Designing an antibody Fv against the molybdopterin synthase sulfur carrier subunit

The starting design is an antibody Fv that sits across the strands, a helix and the amino terminus of a bacterial molybdopterin synthase sulfur carrier subunit. All structures and outcomes here are computed predictions, not assay measurements.

Target: MMSKIRTTIKFFASMKDAIGERERTVLLPEGSNVDYILKDLKNQYPKLAKMIDCSFIALNEEYALKHTLLKEGDSLAIIPPVSGG

Starting design: VH: EVKLQESGGGLVQPGGSMKLSCVASGFTLGFNFASWVRQSPEKGLEWVAEINGGFPDDATHYAESVKGKFIISRDDSKSRLYLQMNSLRAEDTGIYYCVLQDVLRPDSEYWGQGTSVTVSS VL: DIQLTQSPAFMAASPGEKVTITCSVSSSVSTLFLHWYQQKSETSPKPWIYGTSNLQSGVPVRFSGSGSGTSYSLTISSMEAEDAATYYCQQNQKYPITFGGGTKLEIK

Backbone model:
């Protein structure tokens, strides 16, 4: 039984600038879903909570529901809205 | 800064029970791996149990040697990890470490200093 | 269960010598799930190398890790006195999580 699954998180635009990374490979518990990652990101980056909540979330380049389970090798993109500044 | 402090160890007779506690500061338990690892001269390092913050429920996993005897649990409001140890045997003697690993940062893993458990008649 | 066998169990090295410690894994694991710990006397294990080859913060660059599948190693390019410790490998790909038996490294 797998203990962890590998997921790549891709950070775009202002999310990338705020975190300082374009992408990160993370090791999540088996059975994790999209909501799990988003909640953990908000917990670790509280100042980004609103940006995360307003971001478009894609799993393997397709829109993802919060309850969608993650699988080994999945790629999750966090794409914040465009700001007019 | 993350700091872990174990407590609750000591001397216990075979067949007895004991509850270990680990207090975490600077670290949120709910979404991260939390585990107990023990060490003895005879067996070296041995993973004991793990509890993961999971939605909707926490998932628990145990080494076969402790399944049915030990119960891992946590209280997120108190930032505490627990290990209830029942039906203790001499083979359970060792130093018990609290271990926390950040789900989003694989390089962020924290160990306490350990609490000593001696099961002897 | 995945068993990890370390070799040697004990070795001594002179300052400046190259040290290689091996970890043999009973079934293939991904390099992402093989880790190394350093433990000095009277202290808890310290994470040292994660995911086969990534040095933890503060680990001297003379340390490196390599391997794949069932064979992994930790190398010290030039032994220093402070490197005397016991080193453990660990896999966390599958439950139960397992550790190697350790390699005790002493300075001559």
């Amino acid at each position: 039984m797998m203990s962890k699954i590998r997921t790549t998180i891709k950070f775009f635009a202002s999310m990338k600038d705020a975190i300082g990374e374009r992408e990160r490979t993370v090791l999540l518990p088996e059975g994790s879903n999209v909501d799990y990652i988003l909640k953990d990101l908000k917990n670790q980056y509280p100042k980004l909570a609103k940006m995360i909540d307003c971001s478009f979330i894609a799993l393997n380049e397709e829109y993802a529901l919060k309850h969608t389970l993650l699988k080994e090798g999945d790629s999750l993109a966090i794409i914040p809205p465009v700001s007019g500044g | 800064e993350v700091k872990l402090q174990e407590s609750g160890g000591g001397l216990v007779q075979p067949g007895g029970s004991m509850k270990l506690s680990c207090v975490a500061s600077g670290f949120t338990l709910g979404f991260n791996f939390a585990s107990w690892v023990r060490q003895s001269p005879e067996k070296g390092l041995e993973w004991v149990a793990e509890i993961n913050g999971g939605f909707p429920d926490d998932a628990t996993h145990y080494a076969e040697s402790v399944k049915g005897k030990f119960i891992i649990s946590r209280d997120d409001s108190k930032s505490r990890l627990y290990l209830q140890m029942n039906s203790l045997r001499a083979e359970d003697t060792g130093i018990y470490y609290c271990v926390l690993q950040d789900v989003l940062r694989p390089d962020s893993e924290y160990w306490g200093q350990g609490t000593s458990v001696t099961v002897s008649s | 269960d995945i068993q990890l066998t370390q070799s040697p169990a004990f070795m001594a090295a002179s300052p400046g010598e190259k040290v290689t410690i091996t970890c043999s894994v009973s079934s293939s694991v991904s390099t992402l799930f093989l880790h190394w710990y350093q433990q000095k006397s009277e202290t808890s294990p310290k994470p040292w190398i994660y995911g086969t080859s990534n040095l933890q913060s503060g680990v001297p660059v003379r340390f490196s890790g390599s391997g794949s599948g069932t064979s992994y190693s930790l190398t010290i390019s030039s032994m220093e006195a402070e490197d005397a410790a016991t080193y453990y490998c660990q896999q966390n790909q599958k439950y139960p999580i397992t550790f190697g038996g350790g390699t005790k490294l002493e300075i001559k």

Binder residues carry HC or LC, for heavy or light chain, and unprefixed residues belong to the target. Numbering runs sequentially along each chain rather than following an antibody scheme.

HC Phe31 lies against helix residues Tyr36, Lys39 and Asp40, and HC Phe33 against Lys4 and Pro29. HC Leu104 reaches between strand and helix, while the third LC loop follows the target's first residues. Each candidate is made from, and compared with, the best design so far, called the template.

Owing to isoleucine in place of HC Gly30 and proline in place of HC Asp102, the modelled complex strengthens greatly. In the third HC loop, proline gives up a hydrogen bond to Gln44. In the first, HC Ile30 makes a backbone hydrogen bond to Tyr36, replacing those from HC Phe31 and HC Gly53, and HC Thr28 bonds to Asn43. Neither mutation can be credited alone, and both enter the template.

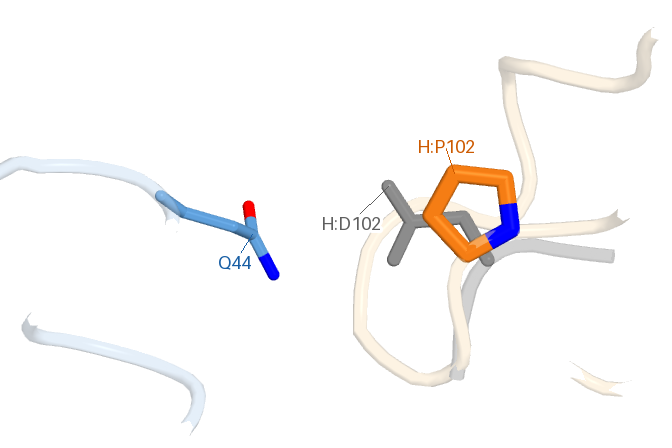
Proline in place of HC Asp102 near Gln44, with the old side chain gray, the new one orange and target residues blue. These views use one predicted model apiece and draw its polar contacts as dashes; the discussion ignores those that don't recur across predictions.

The candidate with phenylalanine in place of LC Tyr95 is expected to bind less tightly than the template. The ring stays against Ser3 but trades Lys4 for Met2, and the salt bridge from HC Glu50 to Lys4 disappears. Despite a new backbone bond to Met1, removing the hydroxyl may unsettle the arrangement around Lys4.

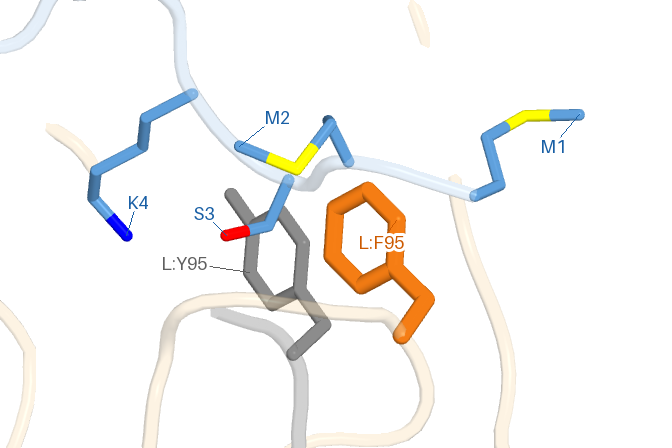
Phenylalanine in place of LC Tyr95, with Met1, Met2, Ser3 and Lys4.

The candidate with tyrosine in place of LC Lys94 is predicted to bind more strongly. The lysine has no lasting contact, whereas the ring rests on Met1 and Ser3, and its neighbors in the third LC loop gain backbone hydrogen bonds to Met2 and Lys4. A broad aromatic face plausibly steadies the target's terminus. The tyrosine is kept.

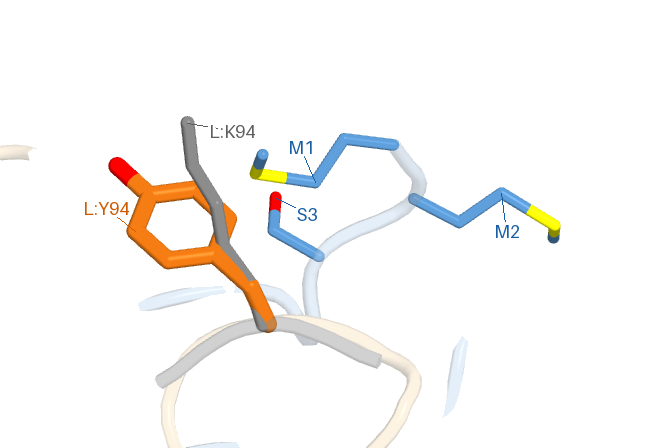
Tyrosine in place of LC Lys94, with Met1, Met2 and Ser3.

With aspartate in place of HC Pro56, the binder is predicted to hold the target less firmly. Neither residue engages the target from this spot in the second HC loop, so direct contacts offer no explanation. Proline's rigidity may help shape the loop.

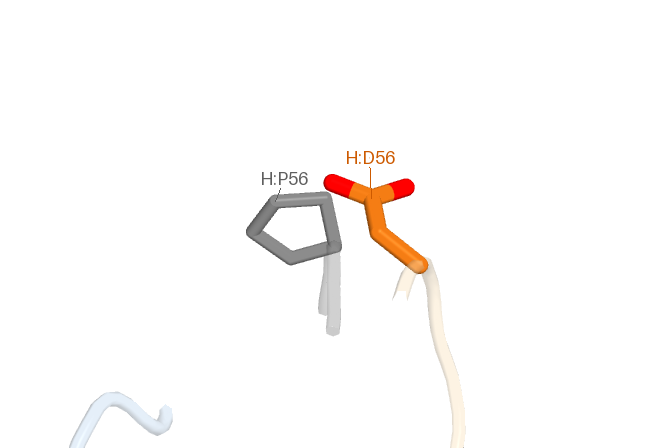
Aspartate in place of HC Pro56, with no target residue near enough to draw.

Assessed with proline in place of HC Phe55 and asparagine in place of LC Ser30, the binder performs much like the template in predicted binding. Proline meets Asn33 and Tyr36, where phenylalanine only grazes Gly31, and LC position 30 stays at the fringe of Arg6. The added contact brings no clear benefit, and neither mutation is kept.

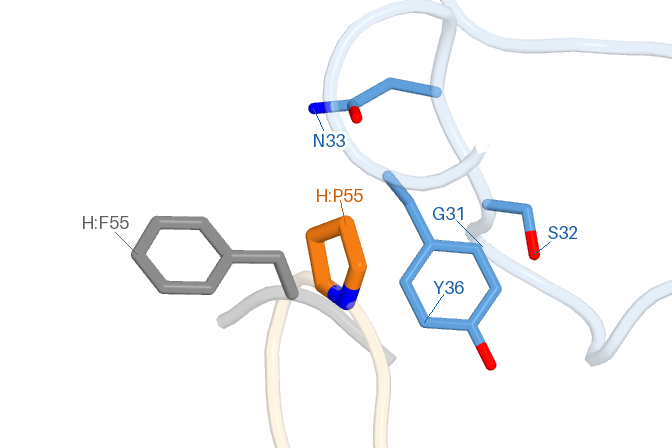
Proline in place of HC Phe55, with Gly31, Ser32, Asn33 and Tyr36.

Swapping in glutamine in place of HC Arg105 is expected to leave a far weaker binder. It removes a positive charge close to Arg24 and hydrogen-bonds to Gln44, both seemingly helpful. However, HC Pro106 leaves Arg24 and the HC Glu50 salt bridge to Lys4 breaks, so the cost may lie elsewhere in the interface.

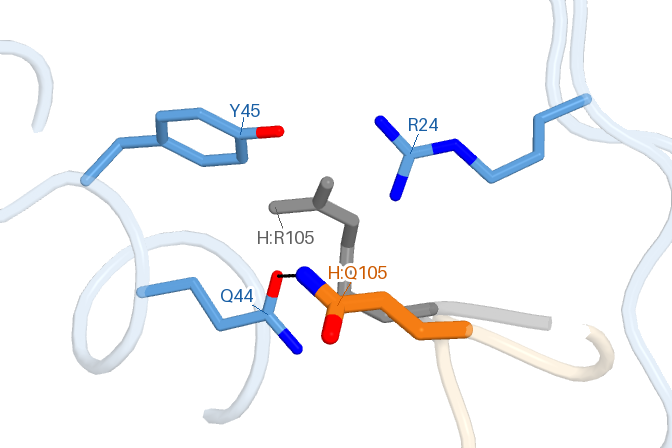
Glutamine in place of HC Arg105, with Arg24, Gln44 and Tyr45.

Owing to isoleucine in place of HC Phe31, the computed complex weakens sharply. The phenyl ring spans Tyr36, Lys39, Asp40 and Asn43, a stretch of helix that a shorter, branched side chain may be unable to cover. No reliable placement emerges for this candidate, so its contacts are unknown.

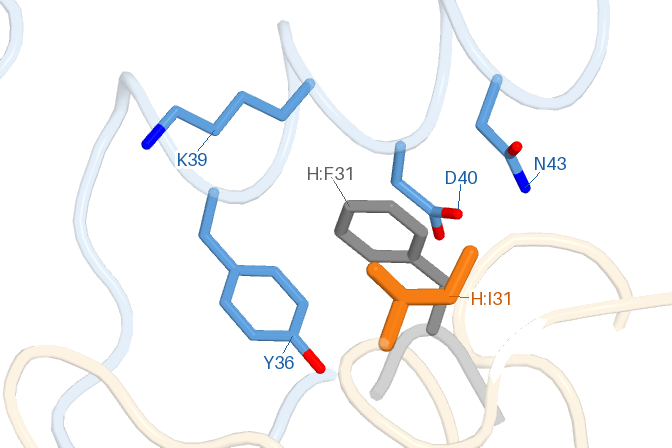
Isoleucine in place of HC Phe31, with Tyr36, Lys39, Asp40 and Asn43.

The candidate with arginine in place of LC Ser30 is expected to bind less tightly than the template. Serine, in the first LC loop, only skims Arg6, while arginine sets a positive charge beside it. Repulsion is a likely cause, though HC Pro106 also loses Arg24 and Val26.

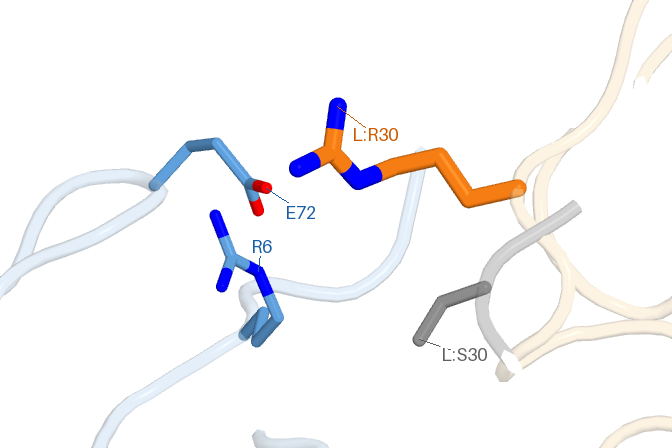
Arginine in place of LC Ser30, with Arg6 and Glu72.

The candidate with leucine in place of HC Phe33 is predicted to bind much less strongly. Phenylalanine covers Lys4, Leu27, Leu28 and Pro29, but leucine retains only Lys4, and the same loop loses hydrogen bonds to Tyr36 and Asn43. Hydrophobicity seems insufficient without the ring's reach and flat shape.

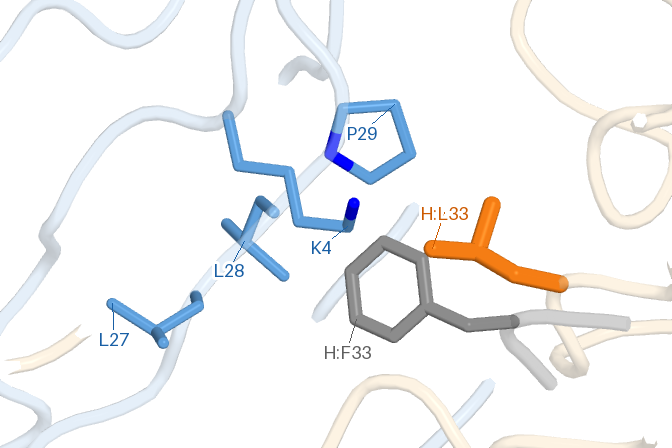
Leucine in place of HC Phe33, with Lys4, Leu27, Leu28 and Pro29.

With glycine in place of HC Leu104 and arginine in place of LC Asn92, the modelled binder holds the target far less firmly. Glycine forfeits leucine's packing against Asp40 and Leu41 and its backbone hydrogen bond to Arg24. The arginine gains a backbone bond to Ser3, where asparagine only brushes Lys4 and Leu27. The vacated leucine site is a plausible cause, but the effects are not separated.

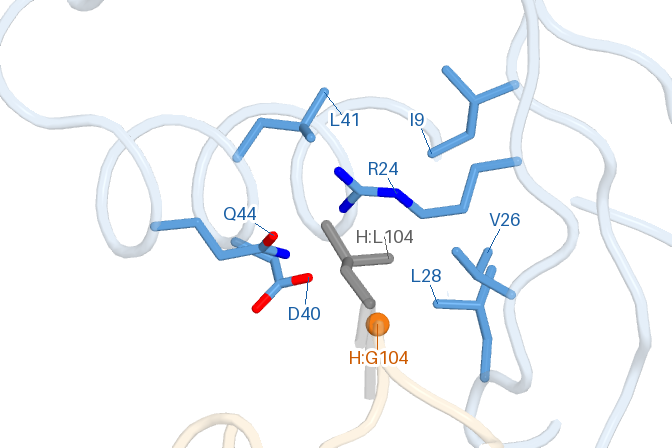
Glycine in place of HC Leu104, with Arg24, Val26, Asp40, Leu41 and Gln44.

Assessed with serine in place of HC Val103, the binder outperforms the template in predicted binding. Valine leans on Leu28 and Pro29, whereas serine hydrogen-bonds to Asp40 and the Leu27 backbone, suggesting that a small polar group better satisfies this strand edge. The binder shifts: HC Arg105 gains a salt bridge to Glu21, while HC Thr28 and HC Ile30 lose their bonds to the helix. The serine joins the template.

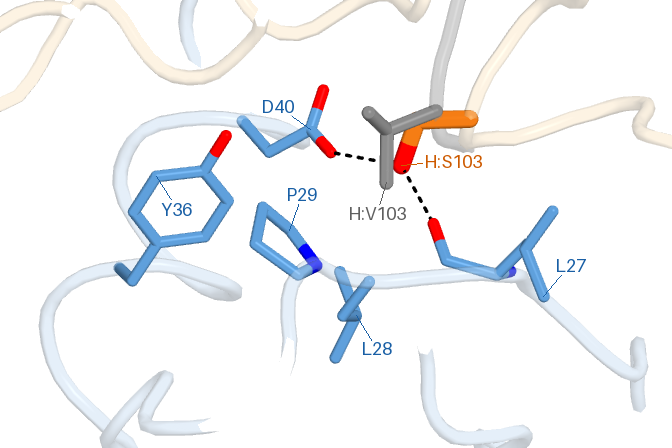
Serine in place of HC Val103, with Leu27, Leu28, Pro29, Tyr36 and Asp40.

Swapping in leucine in place of HC Gly53 and glutamate in place of HC Arg105 is predicted to leave a weaker binder. Leucine, like glycine, hardly reaches Tyr36. Glutamate could in principle pair with Arg24, but it bonds to Gln44 instead, and the Glu21 salt bridge and Arg24 packing vanish. Those losses may matter, though either mutation could be responsible.

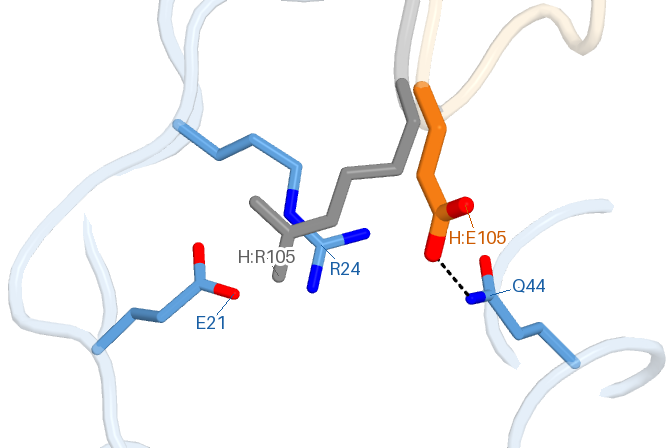
Glutamate in place of HC Arg105, with Glu21, Arg24 and Gln44.

Owing to tyrosine in place of HC Phe31 and valine in place of HC Leu104, the predicted complex weakens greatly. Tyrosine keeps the same helix partners. Valine retains Val26 and Gln44 but loses Asp40, Leu41 and the backbone bond to Arg24, and HC Arg105 parts from Glu21. Valine may be too short, although a cost from tyrosine cannot be excluded.

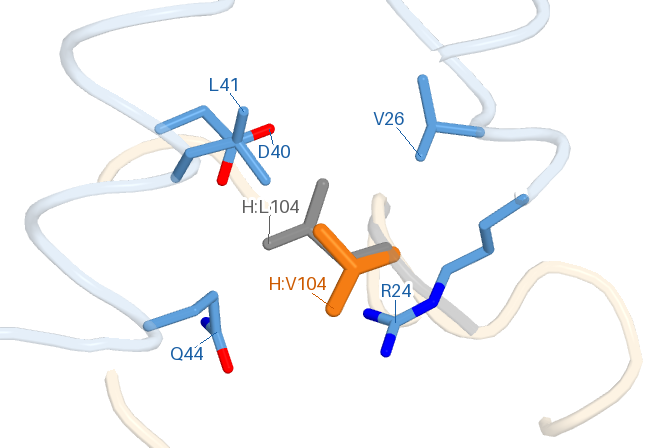
Valine in place of HC Leu104, with Arg24, Val26, Asp40, Leu41 and Gln44.

The candidate with tryptophan in place of HC Leu104 is expected to bind less tightly than the template. The indole keeps leucine's partners, reaches Ile9 and Phe11, and hydrogen-bonds to Asp40. Yet HC Arg105 loses Glu21 and Arg24, so the extra bulk may fill the pocket at its neighbor's expense.

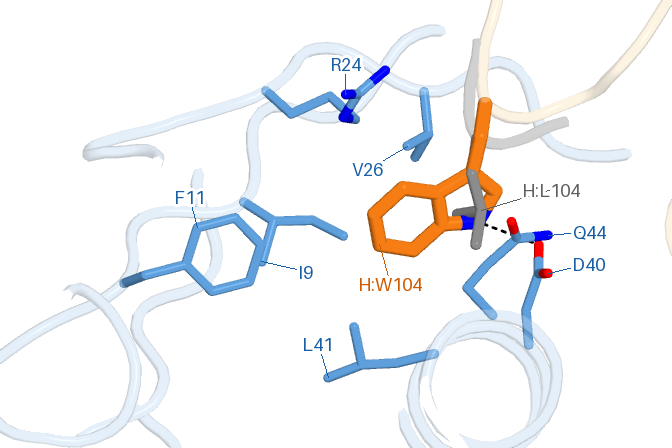
Tryptophan in place of HC Leu104, with Ile9, Phe11, Arg24, Val26, Asp40, Leu41 and Gln44.

The candidate with methionine in place of HC Glu50 is predicted to bind far less strongly. Glutamate forms a salt bridge with Lys4, which neutral methionine only grazes. LC Phe33 also slips from Ile5 and Arg6, suggesting that the charge pair helps position both chains.

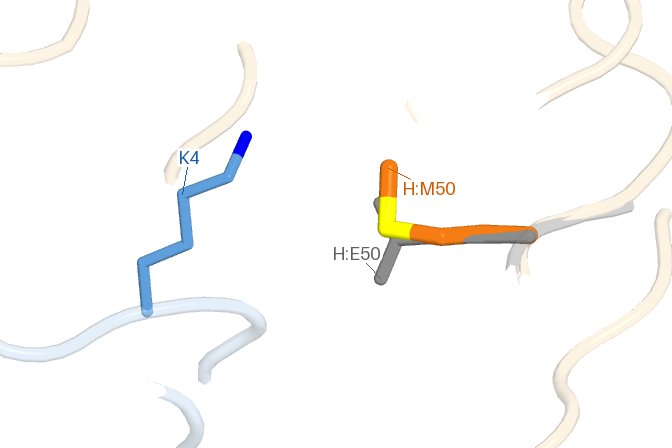
Methionine in place of HC Glu50, with Lys4.

With leucine in place of HC Phe33 and aspartate in place of HC Ser103, the binder is expected to hold the target much less firmly. Leucine loses Leu27 through Pro29 and scarcely meets Lys4. Aspartate abandons serine's hydrogen bonds and lies against Gln44, perhaps repelled by Asp40. Because this leucine alone is very costly in an earlier template, aspartate's share is uncertain.

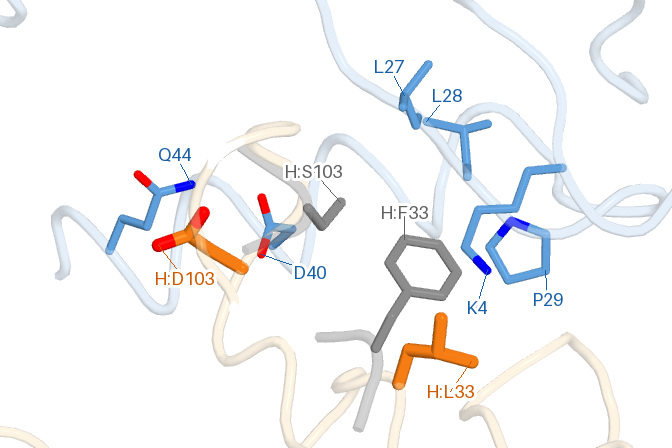
Aspartate in place of HC Ser103 and leucine in place of HC Phe33, with Lys4, Leu27, Leu28, Pro29, Asp40 and Gln44.

The best design overall carries HC Ile30, HC Pro102, HC Ser103 and LC Tyr94. It is predicted to bind far better than the start, and its interface is modelled with confidence.

Final design: VH: EVKLQESGGGLVQPGGSMKLSCVASGFTLIFNFASWVRQSPEKGLEWVAEINGGFPDDATHYAESVKGKFIISRDDSKSRLYLQMNSLRAEDTGIYYCVLQPSLRPDSEYWGQGTSVTVSS VL: DIQLTQSPAFMAASPGEKVTITCSVSSSVSTLFLHWYQQKSETSPKPWIYGTSNLQSGVPVRFSGSGSGTSYSLTISSMEAEDAATYYCQQNQYYPITFGGGTKLEIK

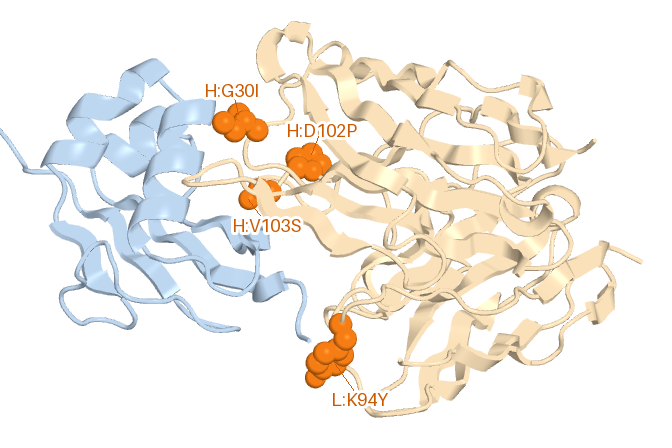
The whole final complex, with the target pale blue, the binder pale orange and side chains that differ from the start as orange spheres.

For this target, the predictions favor aromatic rings at HC 31 against the helix, HC 33 over Leu27 through Pro29, and LC 94 at the amino terminus, with tyrosine retained at LC 95. They favor glutamate at HC 50 to pair with Lys4, a small hydrogen-bonding residue at HC 103, a leucine-sized hydrophobe at HC 104 and arginine at HC 105. HC Ile30 and HC Pro102 are supported only as a pair.

The predictions disfavor aliphatic replacements at HC 31 and HC 33, shrinking or enlarging HC Leu104, aspartate in place of HC Pro56, and positive charge beside Arg6. They also caution against judging a mutation by its own new contacts, since a local gain can come with losses elsewhere.